Q: The target is a CENP-V/GFA domain-containing protein from Methylomonas: MSQFKGSCTCGAIRYELQTEPRLSFLCQCRQCQRITGTGHSAEFVASEKDTDISGELKFYELTADSGNTVTSGFCPTCGNPVLKKSSGYPGMLFFHAATLDNPTVFQPQTVFWGVSHQPWDYVNPDLELKQRT

The starting design is a 94-residue minibinder: GKGENVDYEELIKFVKEKFKKDAKSPEEARENIREVTKEVGKKYPDEALDSFRTKLVIVSVLMDMVREAGFKELGKEIWNTVEKIFKKLKEERN

Folding the sequences together gives this model.
């Protein structure tokens, strides 16, 4: 059983990874700030083939700071963002770590988009920082 | 972006061909990961080594191969290993 399982706020959307995440990270880009409502996202990556998802996500398409097309998946009942997809990484799902049943399993390895850091936002300074990716 | 010039099917094939599947210990598997990562670093220019997509592809392939070889616990180390080796190679080229 993977430790990486979670849900939206109302429980209508549930997921479970069958493997360890490919990468866990924080992102300080403006799009991530808007989607999460704070200074950064916390995300972990899995291949779609390694993930079980129940419930129906609704999707909204937008353009990321990278120029990629990003599709944000959220619960239509409670509004909670759960994951996103990117045209730059076919077959990969980027889950919001805050949706984990046990968020303490989340261990980010790096911080992306330091160029967009908000001065009021704190991130662990020991993490490897990239100005973009 | 810089990763746009990478043939990802060829990259995947290259990683699979170079990864030694015969490790008998975690330490040998770690060395095999490092060796393949160095080979990728030598084959591709700095711009590709900086690409998030390139690194995610390499890490994903290596995580699958390491799991299949019986060393799945090493999977969590692979991203940092790739980053460290690519940083060192880029520094040596400049």
């Amino acid at each position: 059983m993977s430790q990486f399982k979670g849900s939206c706020t109302c429980g209508a959307i549930r997921y479970e990874l069958q493997t360890e995440p490919r990468l866990s990270f924080l992102c300080q880009c403006r799009q991530c700030q808007r989607i999460t409502g704070t200074g950064h996202s916390a995300e972990f990556v899995a291949s779609e083939k390694d993930t079980d998802i129940s419930g129906e996500l609704k999707f909204y398409e937008l353009t990321a700071d990278s120029g990629n097309t990003v599709t944000s998946g959220f619960c239509p009942t409670c509004g909670n963002p759960v994951l996103k997809k990117s045209s730059g990484y076919p077959g990969m799902l980027f889950f919001h770590a805050a949706t984990l049943d046990n968020p303490t399993v989340f261990q980010p390895q790096t911080v992306f988009w330091g160029v967009s850091h908000q001065p009021w936002d704190y991130v662990n300074p020991d993490l490897e920082l990239k100005q973009r990716t | 972006g810089k990763g746009e010039n990478v043939d990802y099917e060829e990259l995947i094939k290259f990683v699979k061909e170079k990864f030694k599947k015969d490790a008998k210990s975690p330490e040998e598997a770690r060395e095999n990961i490092r060796e393949v990562t160095k080979e990728v670093g030598k084959k591709y220019p700095d711009e590709a080594l900086d690409s998030f997509r390139t690194k995610l592809v390499i890490v994903s392939v290596l995580m699958d191969m390491v799991r299949e070889a019986g060393f799945k616990e090493l999977g969590k180390e692979i991203w940092n290993t790739v980053e460290k080796i690519f940083k060192k190679l880029k520094e040596e080229r400049n």

How does it sit on the target?

A: All structures and binding outcomes here are computed, not measured. The binder docks mainly through helix 4. Its Phe52 lies against the target's Leu23, Tyr89, Phe94, Phe112 and Thr133, and its Leu56 against Val45. Further along, binder Ser60, Met63 and Asp64 gather around target Arg22. From helix 5, Trp79 rests on target Leu23 and Phe112, while Glu83 forms a salt bridge with target Lys130. This design is the initial incumbent, the best so far, on which a trial is built and against which it is judged.

Q: Is the binder replacement Ser60Ala a gain, a loss or neutral for binding?

A: A large predicted loss. Ser60 sits against target Arg22 and hydrogen-bonds to it through its own backbone. With alanine, no reliable pose emerges. Only the hydroxyl is removed, which suggests that polarity matters here.

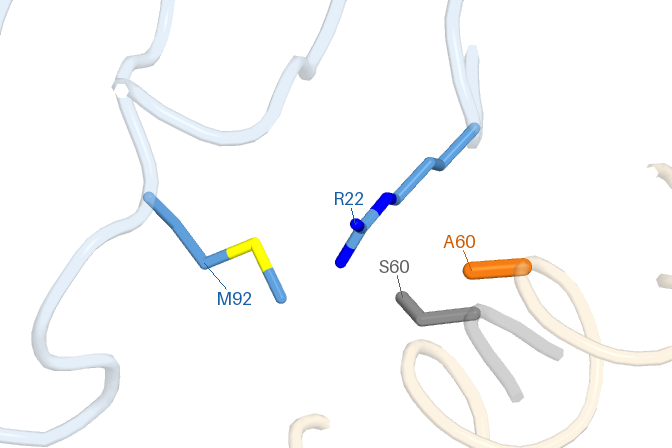
Ser60Ala beside target Arg22 and Met92, with the old side chain gray, the new one orange and target residues blue. In every panel, a dashed line is a polar contact in that particular model; some don't hold up in repeat predictions, and the text doesn't count them.

Q: What happens to binding when the binder carries Ser60Val?

A: It is predicted to deteriorate sharply. The binder again cannot be placed with confidence. Valine offers target Arg22 no polar side-chain group and is a poor helix former, either of which may contribute. Ser60 stays.

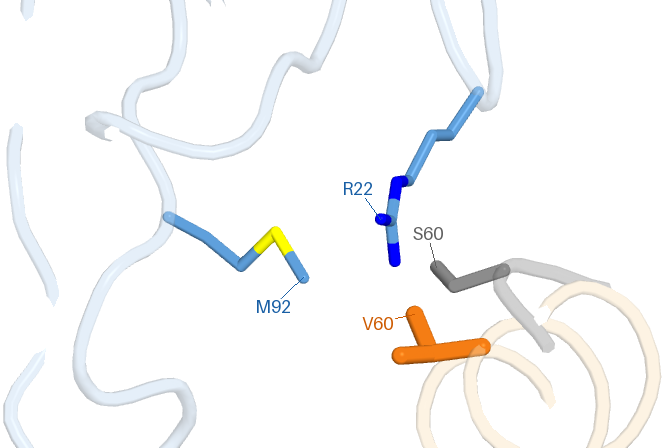
Ser60Val beside target Arg22 and Met92.

Q: How would you summarise the consequence of Phe52Tyr?

A: Greatly reduced binding, as modelled. Phe52 occupies the largely hydrophobic patch around target Leu23 and Phe112, whereas the tyrosine variant finds no dependable pose. The added hydroxyl may lack room or be costly to bury.

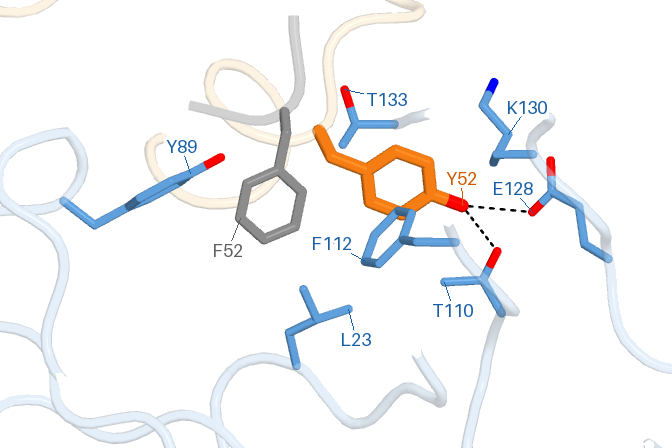
Phe52Tyr among target residues including Leu23, Tyr89, Phe112 and Thr133.

Q: What outcome would you anticipate from Ser60Asp?

A: A predicted improvement. In place of serine's backbone hydrogen bond, aspartate makes a salt bridge with target Arg22, and it also touches target Met92. Binder Val59 comes against that arginine too, although Phe52 loses target Thr133. A short, negative side chain appears well matched to the positive charge. This becomes the incumbent.

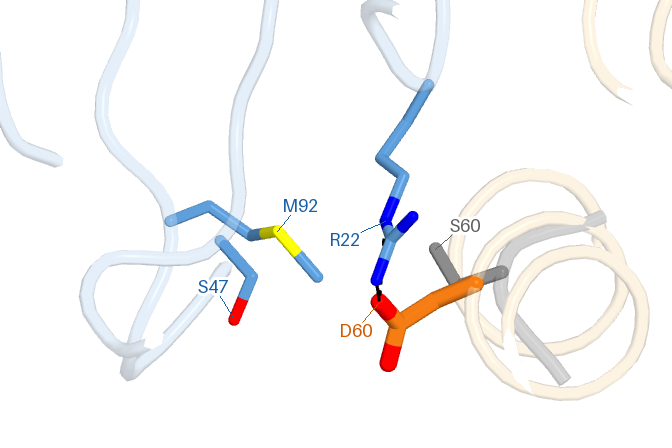
Ser60Asp with target Arg22, Ser47 and Met92.

Q: Is binding gained or reduced with Arg53Val?

A: Greatly reduced in the prediction. Arg53, on helix 4, hydrogen-bonds to the backbone of target Gly88 and leans on that loop at Gly88 and Tyr89. Valine leaves the docking unresolved. Its short, beta-branched side chain may reach the loop poorly or unsettle the helix.

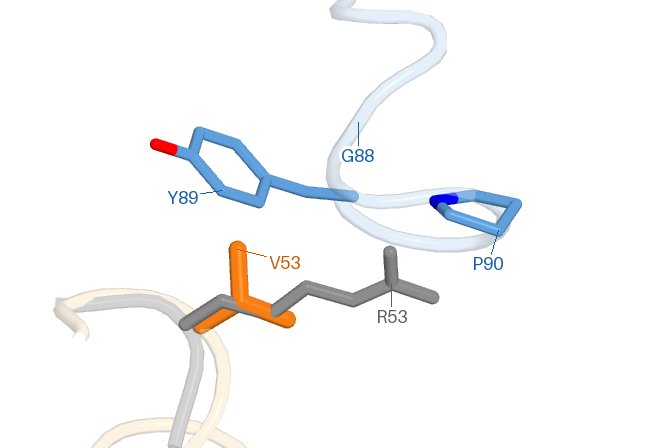
Arg53Val near target Gly88, Tyr89 and Pro90.

Q: Would you label Arg67Lys a gain, a loss or neutral?

A: About neutral, as computed. Arg67, on helix 4, touches target Thr19 but lies near the positive Arg22 and Lys49 of the target. Lysine keeps the charge and only grazes Thr19, so that contact seems to matter little. The incumbent stands.

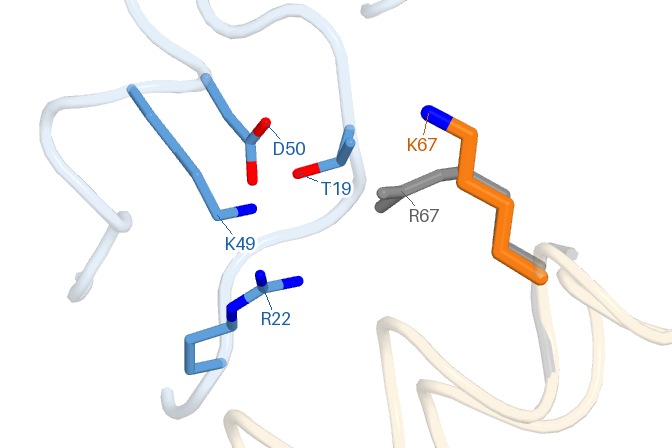
Arg67Lys with target Thr19, Arg22, Lys49 and Asp50.

Q: What happens to binding with Leu56Met?

A: It is expected to deteriorate. Leu56 fits against target Val45 and Tyr89. Methionine keeps Val45 but trades Tyr89 for the target's Arg22 and Leu23, and binder Arg53 stops packing against target Gly88. Leucine's compact shape may fit better than a flexible chain.

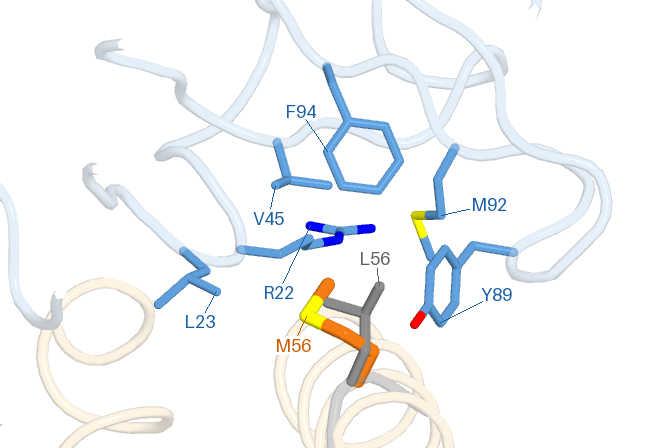
Leu56Met among target residues including Arg22, Leu23, Val45 and Tyr89.

Q: Can you sum up the effect of Trp79Tyr?

A: Reduced predicted binding. In the incumbent, Trp79 lies on target Leu23. Tyrosine retains that contact and adds target Thr110, so the contacts alone do not explain the decline. Tryptophan's broader ring may cover the surface better.

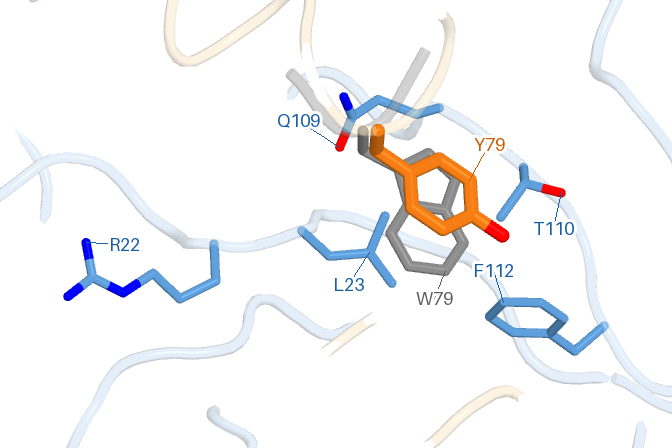
Trp79Tyr near target residues including Leu23, Thr110 and Phe112.

Q: What would you anticipate from Asp60Leu?

A: A steep predicted decline. Leucine cannot make aspartate's salt bridge with target Arg22, and no trustworthy pose remains. The side chains are similar in size, which points to charge and polarity as what is missing. Asp60 is kept.

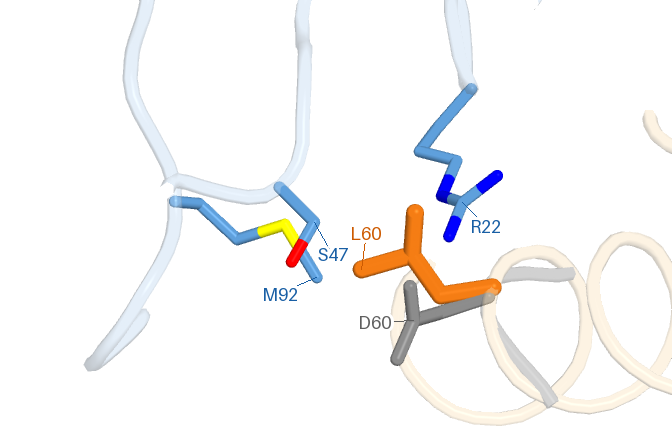
Asp60Leu laid onto the earlier design's pose, with target Arg22, Ser47 and Met92.

Q: Is binding gained or reduced with Lys55Ile?

A: Much reduced, by the prediction. Lys55, on helix 4, lies near the like-charged target Lys130, while isoleucine has no lasting target contact. Elsewhere, binder Leu56, Arg67 and Asn80 gain contacts with target Arg22, Asp50 and Gln109 respectively, and Met63 loses target Pro21. These shifts do not account for so large a loss, and removing an apparent repulsion evidently need not help.

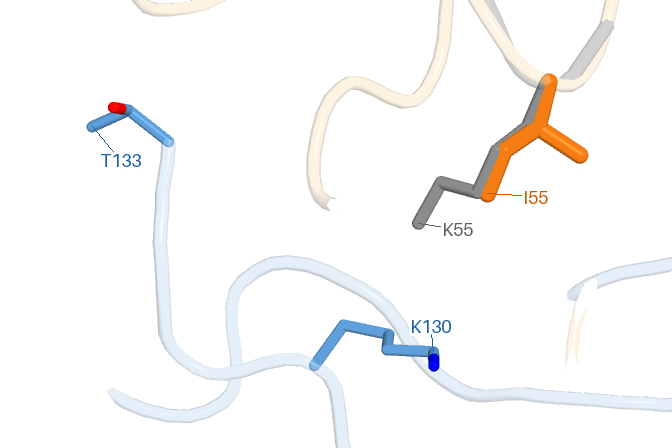
Lys55Ile beside target Lys130 and Thr133.

Q: Does Glu83Asp count as a gain, a loss or neutral?

A: Roughly neutral in the model. The shorter acid preserves the salt bridge with target Lys130, which may be why little changes. It also avoids the like-charged target Glu128, which now pairs with binder Lys87, but the incumbent is not displaced.

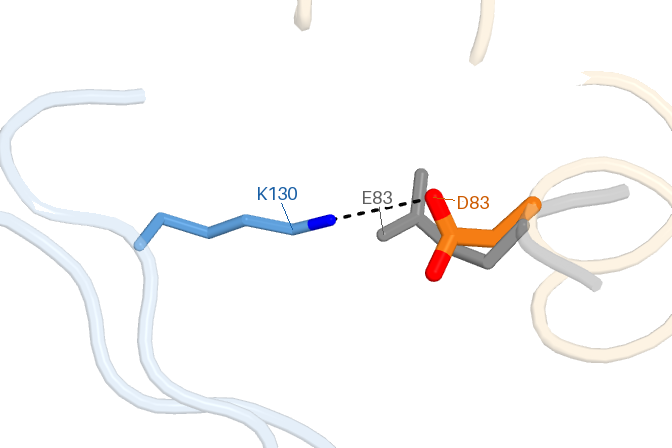
Glu83Asp beside target Lys130.

Q: What happens when the binder carries Met63Phe?

A: Binding is predicted to improve. Methionine lies along target Glu20, Pro21 and Arg22, whereas phenylalanine covers Thr19, Glu20 and Arg22. Binder Phe52 regains target Thr133, Lys55 hydrogen-bonds to that threonine's backbone, and Leu56 reaches target Phe94. The rigid ring may seat the whole of helix 4 better. This is the new incumbent, with Asp60 retained.

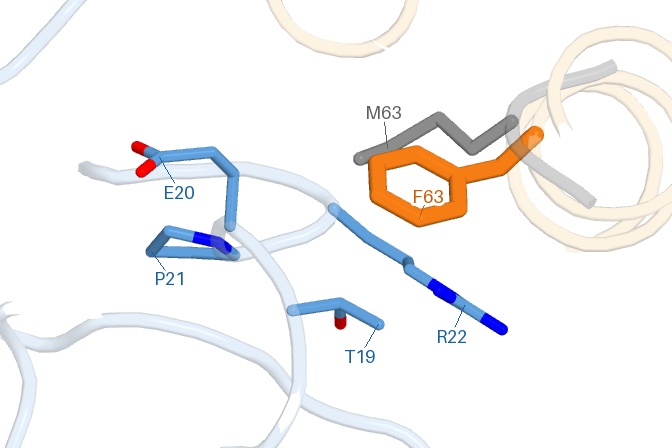
Met63Phe with target Thr19, Glu20, Pro21 and Arg22.

Q: What is the consequence of Asp50Pro in the binder?

A: Reduced binding, as computed. This helix 3 aspartate only brushes target Thr133, and proline makes no consistent contact. The cost may lie within the binder, since proline restricts the backbone and lacks an amide hydrogen. The aspartate stays.

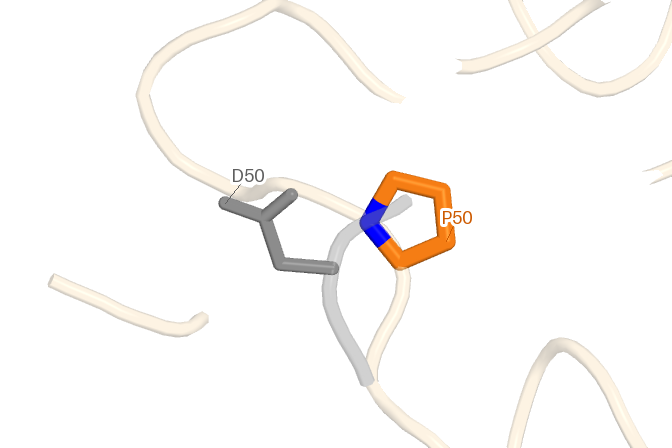
Binder Asp50Pro, with no target residue close enough to be drawn.

Q: What would you expect from a trial of Lys72Phe?

A: Essentially no predicted change. Neither side chain engages the target steadily from this spot on helix 5, so the ring presumably has nothing to add. The replacement is not carried forward.

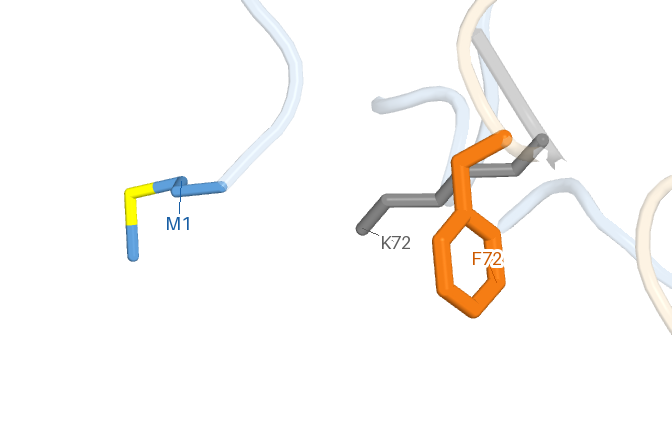
Lys72Phe with target Met1.

Q: Is binding gained or reduced with Asp60Tyr?

A: Heavily reduced in the model. Tyrosine still touches target Arg22 and Met92, and its backbone hydrogen-bonds to the arginine, but the salt bridge is gone. Binder Phe52, Lys55 and Leu56 also lose contacts with target Phe94, Thr133 and Val45 respectively. The bulky ring may shift the helix, consistent with this site preferring something small and polar.

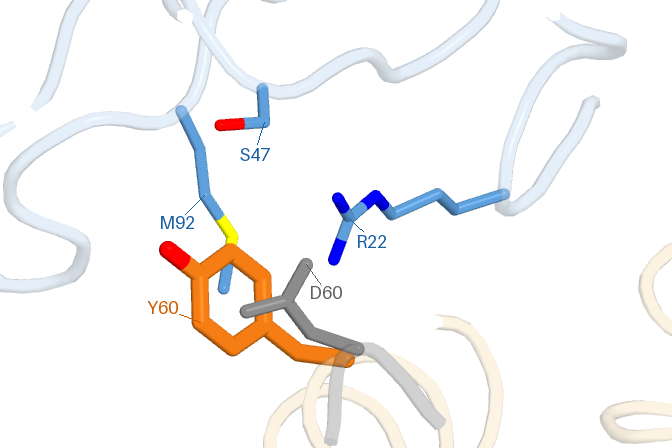
Asp60Tyr with target Arg22, Ser47 and Met92.

Q: Is Arg53Leu a gain, a loss or neutral?

A: A predicted gain. Leucine stays against target Gly88 but gives up arginine's hydrogen bond there and its contact with target Tyr89. Binder Val57 now meets Tyr89, Phe52 exchanges that tyrosine for target Phe25, and the backbone of binder Asp50 hydrogen-bonds to target Thr133. Leucine is longer than valine and better suited to a helix, which may explain their different outcomes, though the valine trial uses an earlier incumbent. Leu53 is carried forward.

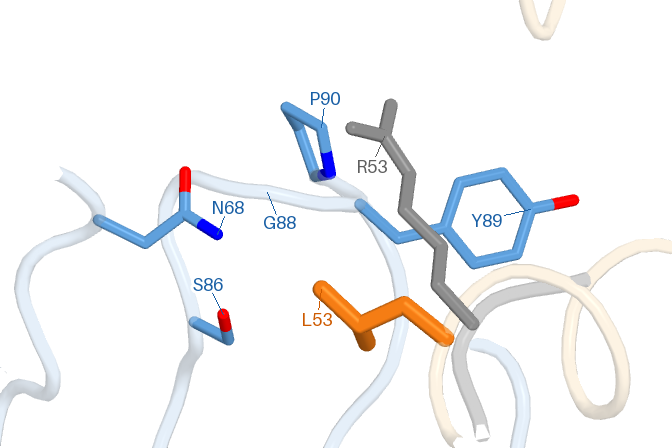
Arg53Leu near target residues including Gly88, Tyr89 and Pro90.

Q: Which design is best overall?

A: Arg53Leu + Ser60Asp + Met63Phe, which has a confidently modelled interface and is predicted to bind far better than the start. Its sequence is: GKGENVDYEELIKFVKEKFKKDAKSPEEARENIREVTKEVGKKYPDEALDSFLTKLVIVDVLFDMVREAGFKELGKEIWNTVEKIFKKLKEERN

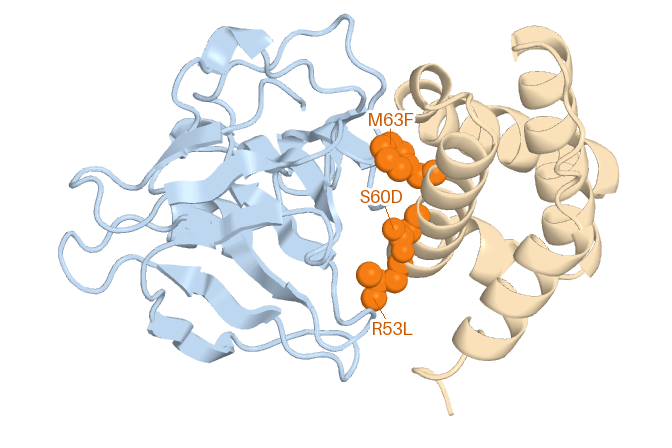
The whole final complex, with the target pale blue, the binder pale orange and side chains that differ from the start as orange spheres.

Q: What does this target want from a binder?

A: The predictions favor a helix that combines hydrophobic packing with acidic partners for target Arg22. Binder Phe52 and Leu56 cover the patch formed by target Leu23, Phe25, Val45, Phe94 and Phe112, supported by Trp79 from the next helix. Leu53 and Val57 meet the target loop at Gly88 and Tyr89. Around target Arg22, the preferred arrangement is a short acid at binder position 60 and an aromatic ring at 63, with Asp64 also forming a salt bridge.

They disfavor nonpolar or bulky residues at binder position 60, tyrosine at 52 or 79, valine at 53, methionine at 56, isoleucine in place of Lys55, and proline at 50. The periphery appears more forgiving, accepting arginine or lysine at 67, either acid at 83, and lysine or phenylalanine at 72.